# Interface mutations in an antibody Fv designed against an IclR family regulator

The target is a Streptomyces transcriptional regulator of the IclR family, possibly a single domain of the protein.

Target sequence: MELSACVRHVCVGDLQPGFAAVFGKALLAALPEDEVRGILRRAGTPAVTSHTIDDPEELVRHLREIARRGYAIDDEENELATRCIGATVYDYRNTPIGGISISSMAFELDEQRVRVLAPLVVGAAREISQALGHR

Starting Fv: VH: EVQLVESGGGLVQPGGSLRLSCAASGFTLSNYWMHWVRQAPGKGLEWLGEINPRRGSTDYADSVKGRFTISADTSKNTAYLQMNSLRAEDTAVYYCARSDGFVGTRGMDYWGQGTLVTVSS VL: DIQMTQSPSSLSASVGDRVTITCRASQDVDDYLAWYQQKPGKAPKLLIYSADNLQSGVPSRFSGSGSGTDFTLTISSLQPEDFATYYCQQLNDLPLTFGQGTKVEIK

The site spans helical segments around Ala30, Arg68 and Arg126, the strand residue Tyr90, and loops bearing Asn94 and His134. Numbering runs sequentially along each chain. Antibody residues are marked heavy or light, and all others belong to the target.

Structures and binding outcomes alike are computed, and none has been checked by experiment. Each round mutates the parent sequence, the best design so far, and is compared with it.

## 1. Heavy 100, 102 and 103

This round puts arginine in place of heavy Asp100, lysine in place of heavy Phe102 and alanine in place of heavy Val103. In the parent, the aspartate pairs with Arg126, the phenylalanine lies against Tyr90, Arg126, Ser129 and His134, and the valine touches Val122.

The variant is a far poorer predicted binder, with no reliable pose. Adding positive charge near Arg126 and removing nonpolar surface could both contribute.

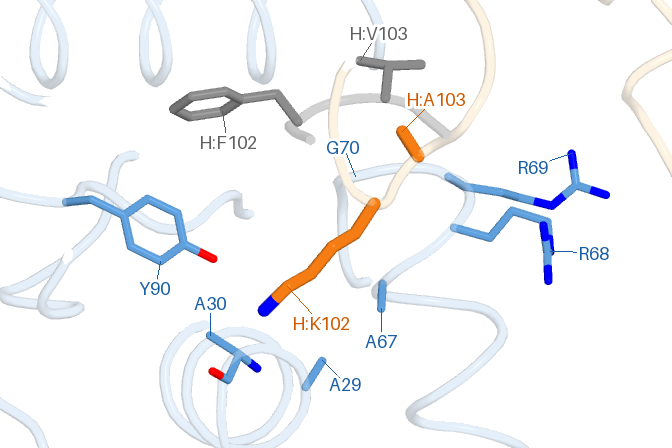
Heavy Lys102 and Ala103 are overlaid on the parent pose near target Arg68, Arg69 and Tyr90, with old side chains gray, new ones orange and target residues blue. Throughout, dashed lines are the polar contacts of just the one model drawn; only those that persist from model to model count as bonds in the text.

## 2. Heavy 59 and light 32

Asparagine goes in place of heavy Asp59, which forms a salt bridge with Arg68, and tryptophan in place of light Tyr32, which hydrogen-bonds to Arg69.

The pair ranks much worse, and its placement is uncertain. The lost charge or the bulkier ring may be responsible.

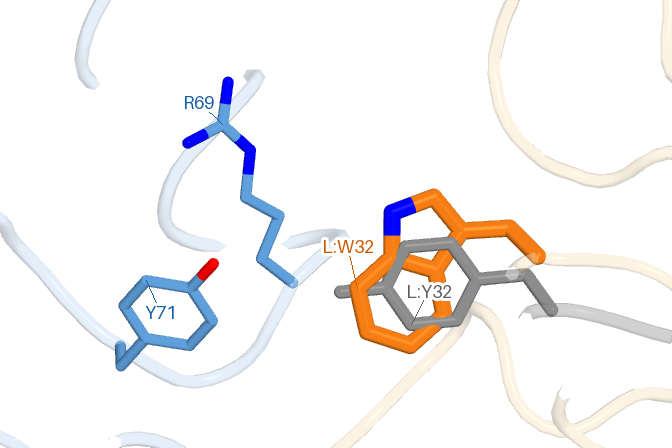
Tryptophan in place of light Tyr32 is shown with target Arg69 and Tyr71.

## 3. Heavy 54

The mutation is tryptophan in place of heavy Arg54, a CDR-H2 residue that rests on Ala30 and Tyr90 and hydrogen-bonds to the Asn94 backbone.

This is predicted to weaken binding greatly, leaving no trustworthy pose. A rigid indole probably cannot reproduce arginine's flexible reach and charged, hydrogen-bonding tip.

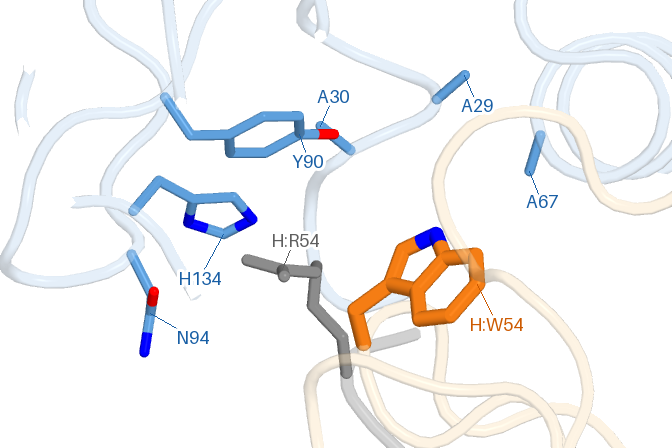
Tryptophan in place of heavy Arg54 is overlaid on the parent pose near target Ala30, Tyr90 and Asn94.

## 4. Heavy 57

Lysine is introduced in place of heavy Ser57, which only grazes Glu33 and Arg64.

The design is far inferior by the score and has no settled pose. The serine's faint contacts hardly explain this, though a long charged side chain may fit badly here.

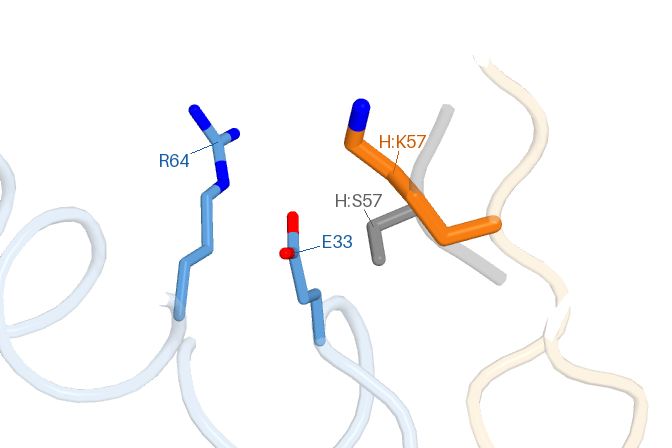
Lysine in place of heavy Ser57 appears with target Glu33 and Arg64.

## 5. Heavy 54, 55 and 104

The variant has serine in place of heavy Arg54, glutamate in place of heavy Arg55 and glutamine in place of heavy Gly104. The first arginine spans Ala30, Tyr90 and Asn94. The second pairs with Glu33, bonds to the Ala29 and Glu33 backbones, and touches Arg64 and Ala67. The glycine shares a backbone hydrogen bond with Arg68.

It ranks far worse, without a dependable pose. Charge reversal beside Glu33 is one plausible cause among the three changes.

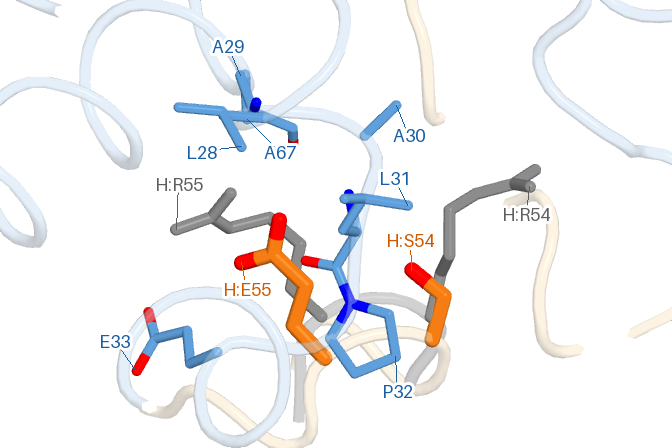
Heavy Ser54 and Glu55 are superposed on the parent pose beside target Ala29, Ala30 and Glu33.

## 6. Heavy 57 and 104

Here aspartate stands in place of heavy Ser57, which brushes Glu33 and Arg64, and lysine in place of heavy Gly104, the backbone partner of Arg68.

A much poorer predicted binder results, again with an uncertain pose. Either new charge could meet repulsion, the aspartate from Glu33 and the lysine from Arg68 and Arg69.

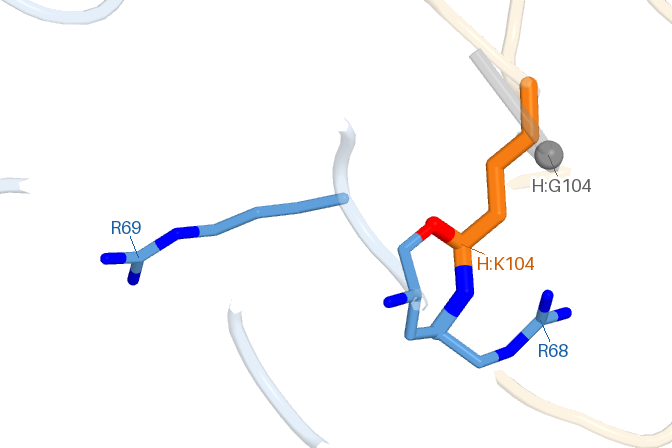
Lysine in place of heavy Gly104 is drawn with target Arg68 and Arg69.

## 7. Heavy 54

Leucine is tested in place of heavy Arg54, which contacts Ala30, Tyr90 and the Asn94 backbone.

By the score it is greatly inferior, and no convincing complex emerges. Leucine's side chain is shorter and cannot hydrogen-bond, so nonpolar packing alone seems insufficient.

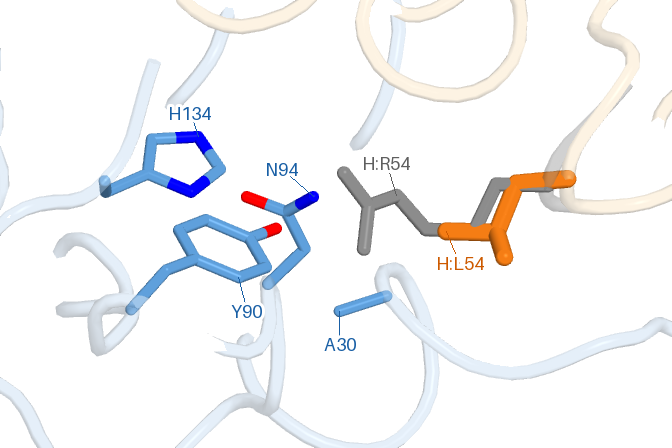
Leucine in place of heavy Arg54 is laid onto the parent pose near target Ala30, Tyr90 and Asn94.

## 8. Heavy 54

Phenylalanine goes in place of heavy Arg54, which has the same three partners.

The mutation is predicted to weaken binding sharply, and the pose is unreliable. Three hydrophobic replacements now agree, suggesting that this position depends on arginine's length and polar end.

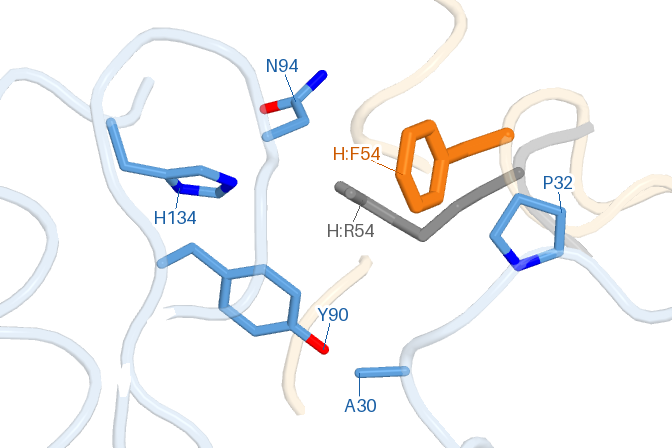
Phenylalanine in place of heavy Arg54 is shown with target Ala30, Tyr90 and Asn94.

## 9. Heavy 104 and light 92

The mutations are alanine in place of heavy Gly104, backbone-bonded to Arg68, and aspartate in place of light Asn92, hydrogen-bonded to Arg69.

The variant ranks better and becomes the parent sequence. The alanine keeps the backbone bond and adds packing against Arg68, while the aspartate makes no lasting contact. Heavy Thr105 loses its backbone bond and packing with Arg68, and light Leu94 loses its packing there too. The added methyl may fill a small gap, or the new negative charge may suit this arginine-rich surface; neither is tested alone.

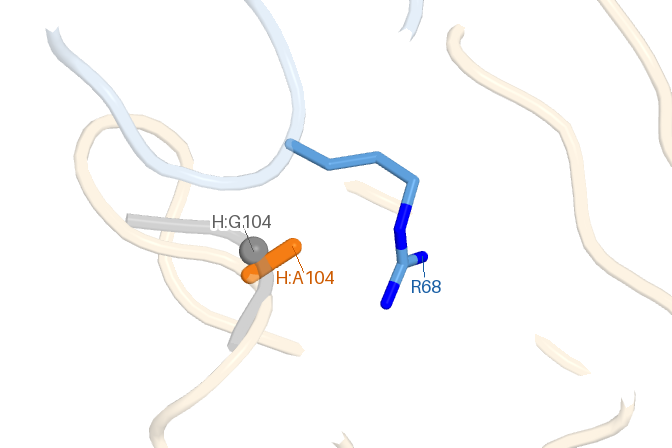
Alanine in place of heavy Gly104 appears with target Arg68.

## 10. Heavy 102 and light 32

This round sets tyrosine in place of heavy Phe102, which lies against Tyr90, Arg126, Ser129 and His134, and phenylalanine in place of light Tyr32, now only skimming Arg69 and Tyr71.

The result is a far poorer predicted binder. Heavy Tyr102 gains hydrogen bonds to His134 and the Gly70 backbone but leaves Ser129, and light Phe32 skims only Tyr71. Packing also disappears between heavy Asn31 and His134, heavy Arg54 and Ala30, and heavy Val103 and Val122. The new bonds apparently do not offset these losses, which either mutation might cause.

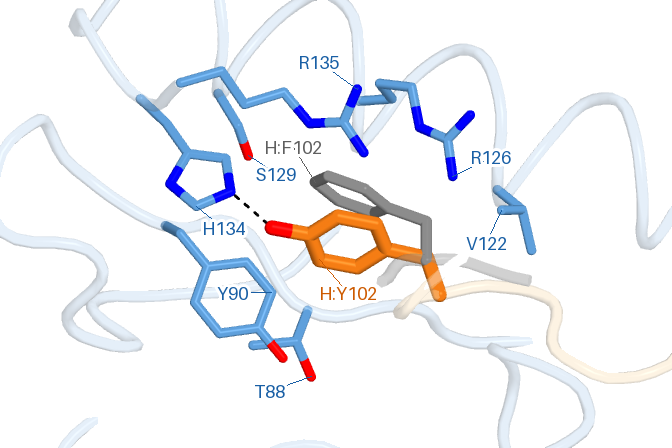
Tyrosine in place of heavy Phe102 is drawn among target Tyr90, Arg126, Ser129 and His134.

## 11. Heavy 100 and 105

Tyrosine is put in place of heavy Asp100, the salt-bridge partner of Arg126, and leucine in place of heavy Thr105, now in faint contact with Arg68 and Arg69.

The design ranks much worse and cannot be placed with confidence. Losing the charge pair or crowding CDR-H3 could account for this.

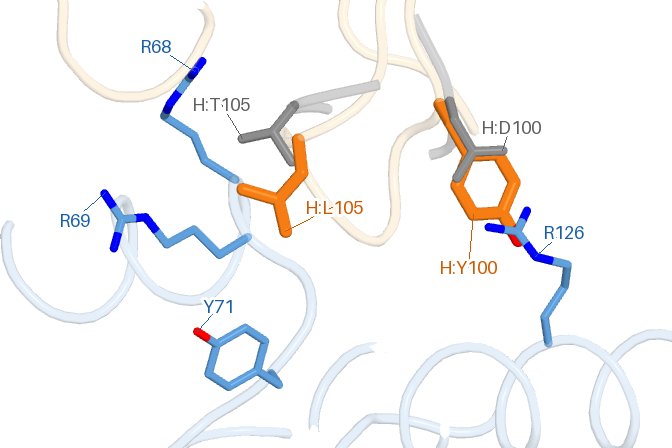
Heavy Tyr100 and Leu105 are overlaid on the parent pose near target Arg68, Arg69 and Arg126.

## 12. Heavy 103

The mutation is methionine in place of heavy Val103, which touches Val122.

It is predicted to strengthen binding and is carried forward. Methionine reaches both Pro119 and Val122, while heavy Thr105 and light Tyr32 gain packing against Arg69. The longer, flexible side chain probably covers this nonpolar patch more fully.

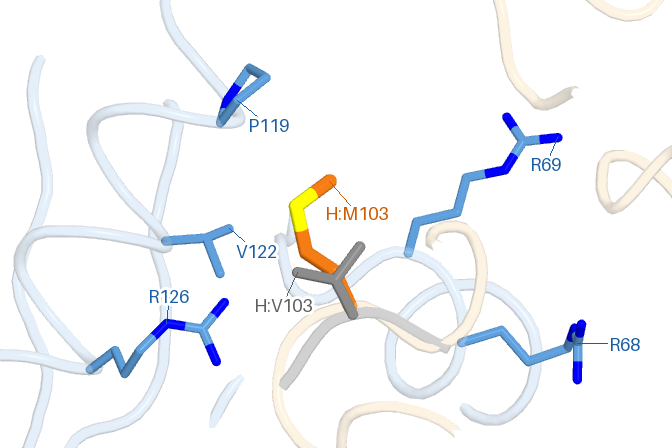
Methionine in place of heavy Val103 is shown with target Pro119, Val122 and Arg126.

## 13. Heavy 30, 33 and 102

The variant carries phenylalanine in place of heavy Ser30, phenylalanine in place of heavy Trp33 and tryptophan in place of heavy Phe102. In the parent, the serine has no persistent contact, heavy Trp33 rests on Ala67 and Arg68, and heavy Phe102 meets Tyr90, Val122, Ala125, Arg126, Ser129 and His134.

Superior by the score, it becomes the parent sequence. Heavy Phe30 grazes Asn94, and the other two rings keep their predecessors' partners. Heavy Arg54 regains its bond to the Asn94 backbone, and heavy Arg55 bonds to the Leu28 backbone and trades Ala67 packing for Ala29. The heavy Asp100 salt bridge is lost, but so is a like-charge approach of heavy Arg106 to Arg126. The indole may fill its pocket better, although no single mutation can be credited.

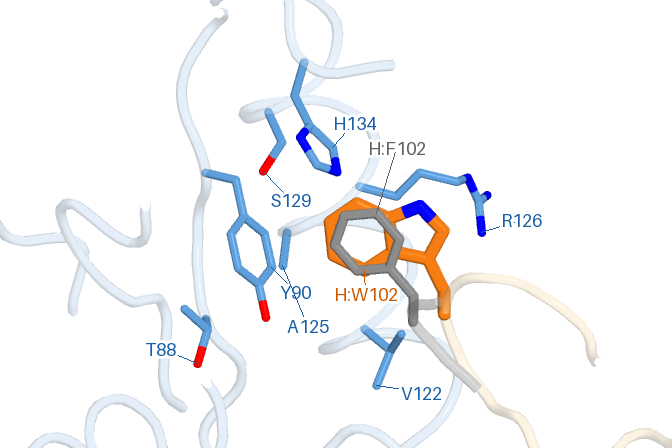
Tryptophan in place of heavy Phe102 appears among target Tyr90, Val122, Arg126 and His134.

## 14. Heavy 54, 59 and 105

This round has tyrosine in place of heavy Arg54, glycine in place of heavy Asp59 and asparagine in place of heavy Thr105. The arginine contacts Ala30, Tyr90 and Asn94, the aspartate now pairs with Arg64, and the threonine lies against Arg68 and Arg69.

The combination ranks far worse and yields no credible pose. Earlier rounds suggest that losing the arginine could suffice, though the other changes may contribute.

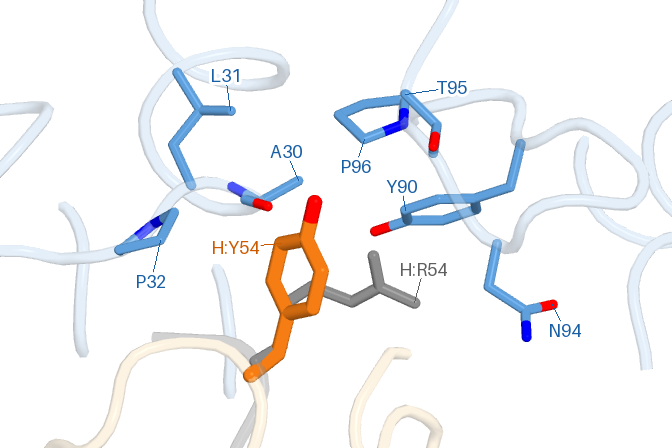
Tyrosine in place of heavy Arg54 is superposed on the parent pose near target Ala30, Tyr90 and Asn94.

## Final design and target preferences

The best design, from round 13, is a far better predicted binder than the start and has a confidently modelled interface. It carries heavy Phe30, Phe33, Trp102, Met103 and Ala104, with light Asp92.

Final Fv: VH: EVQLVESGGGLVQPGGSLRLSCAASGFTLFNYFMHWVRQAPGKGLEWLGEINPRRGSTDYADSVKGRFTISADTSKNTAYLQMNSLRAEDTAVYYCARSDGWMATRGMDYWGQGTLVTVSS VL: DIQMTQSPSSLSASVGDRVTITCRASQDVDDYLAWYQQKPGKAPKLLIYSADNLQSGVPSRFSGSGSGTDFTLTISSLQPEDFATYYCQQLDDLPLTFGQGTKVEIK

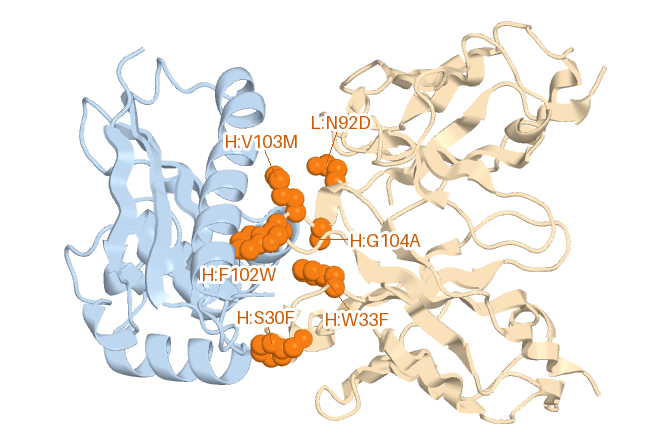
The final complex shows the target in pale blue, the Fv in pale orange and side chains differing from the start as orange spheres.

The predictions favor arginine at heavy 54, reaching past Ala30 and Tyr90 toward Asn94, and methionine over valine at heavy 103, covering Pro119 and Val122. With less direct evidence, they favor arginine at heavy 55 beside Glu33, phenylalanine or tryptophan at heavy 102 between Tyr90 and Arg126, an aromatic ring at heavy 33 against Ala67, and a small residue at heavy 104 against Arg68. The modelled interface also meets the target's arginines with acids: heavy Glu50 with Arg68, heavy Asp59 with Arg64, and light Asp30 with Arg115.

The clearest changes to avoid are hydrophobic replacements at heavy 54 and lysine at heavy 57. Long side chains at heavy 104, lysine or tyrosine at heavy 102, and removal of the acid at heavy 59 or 100 also accompany large predicted losses, but are tested only alongside other mutations.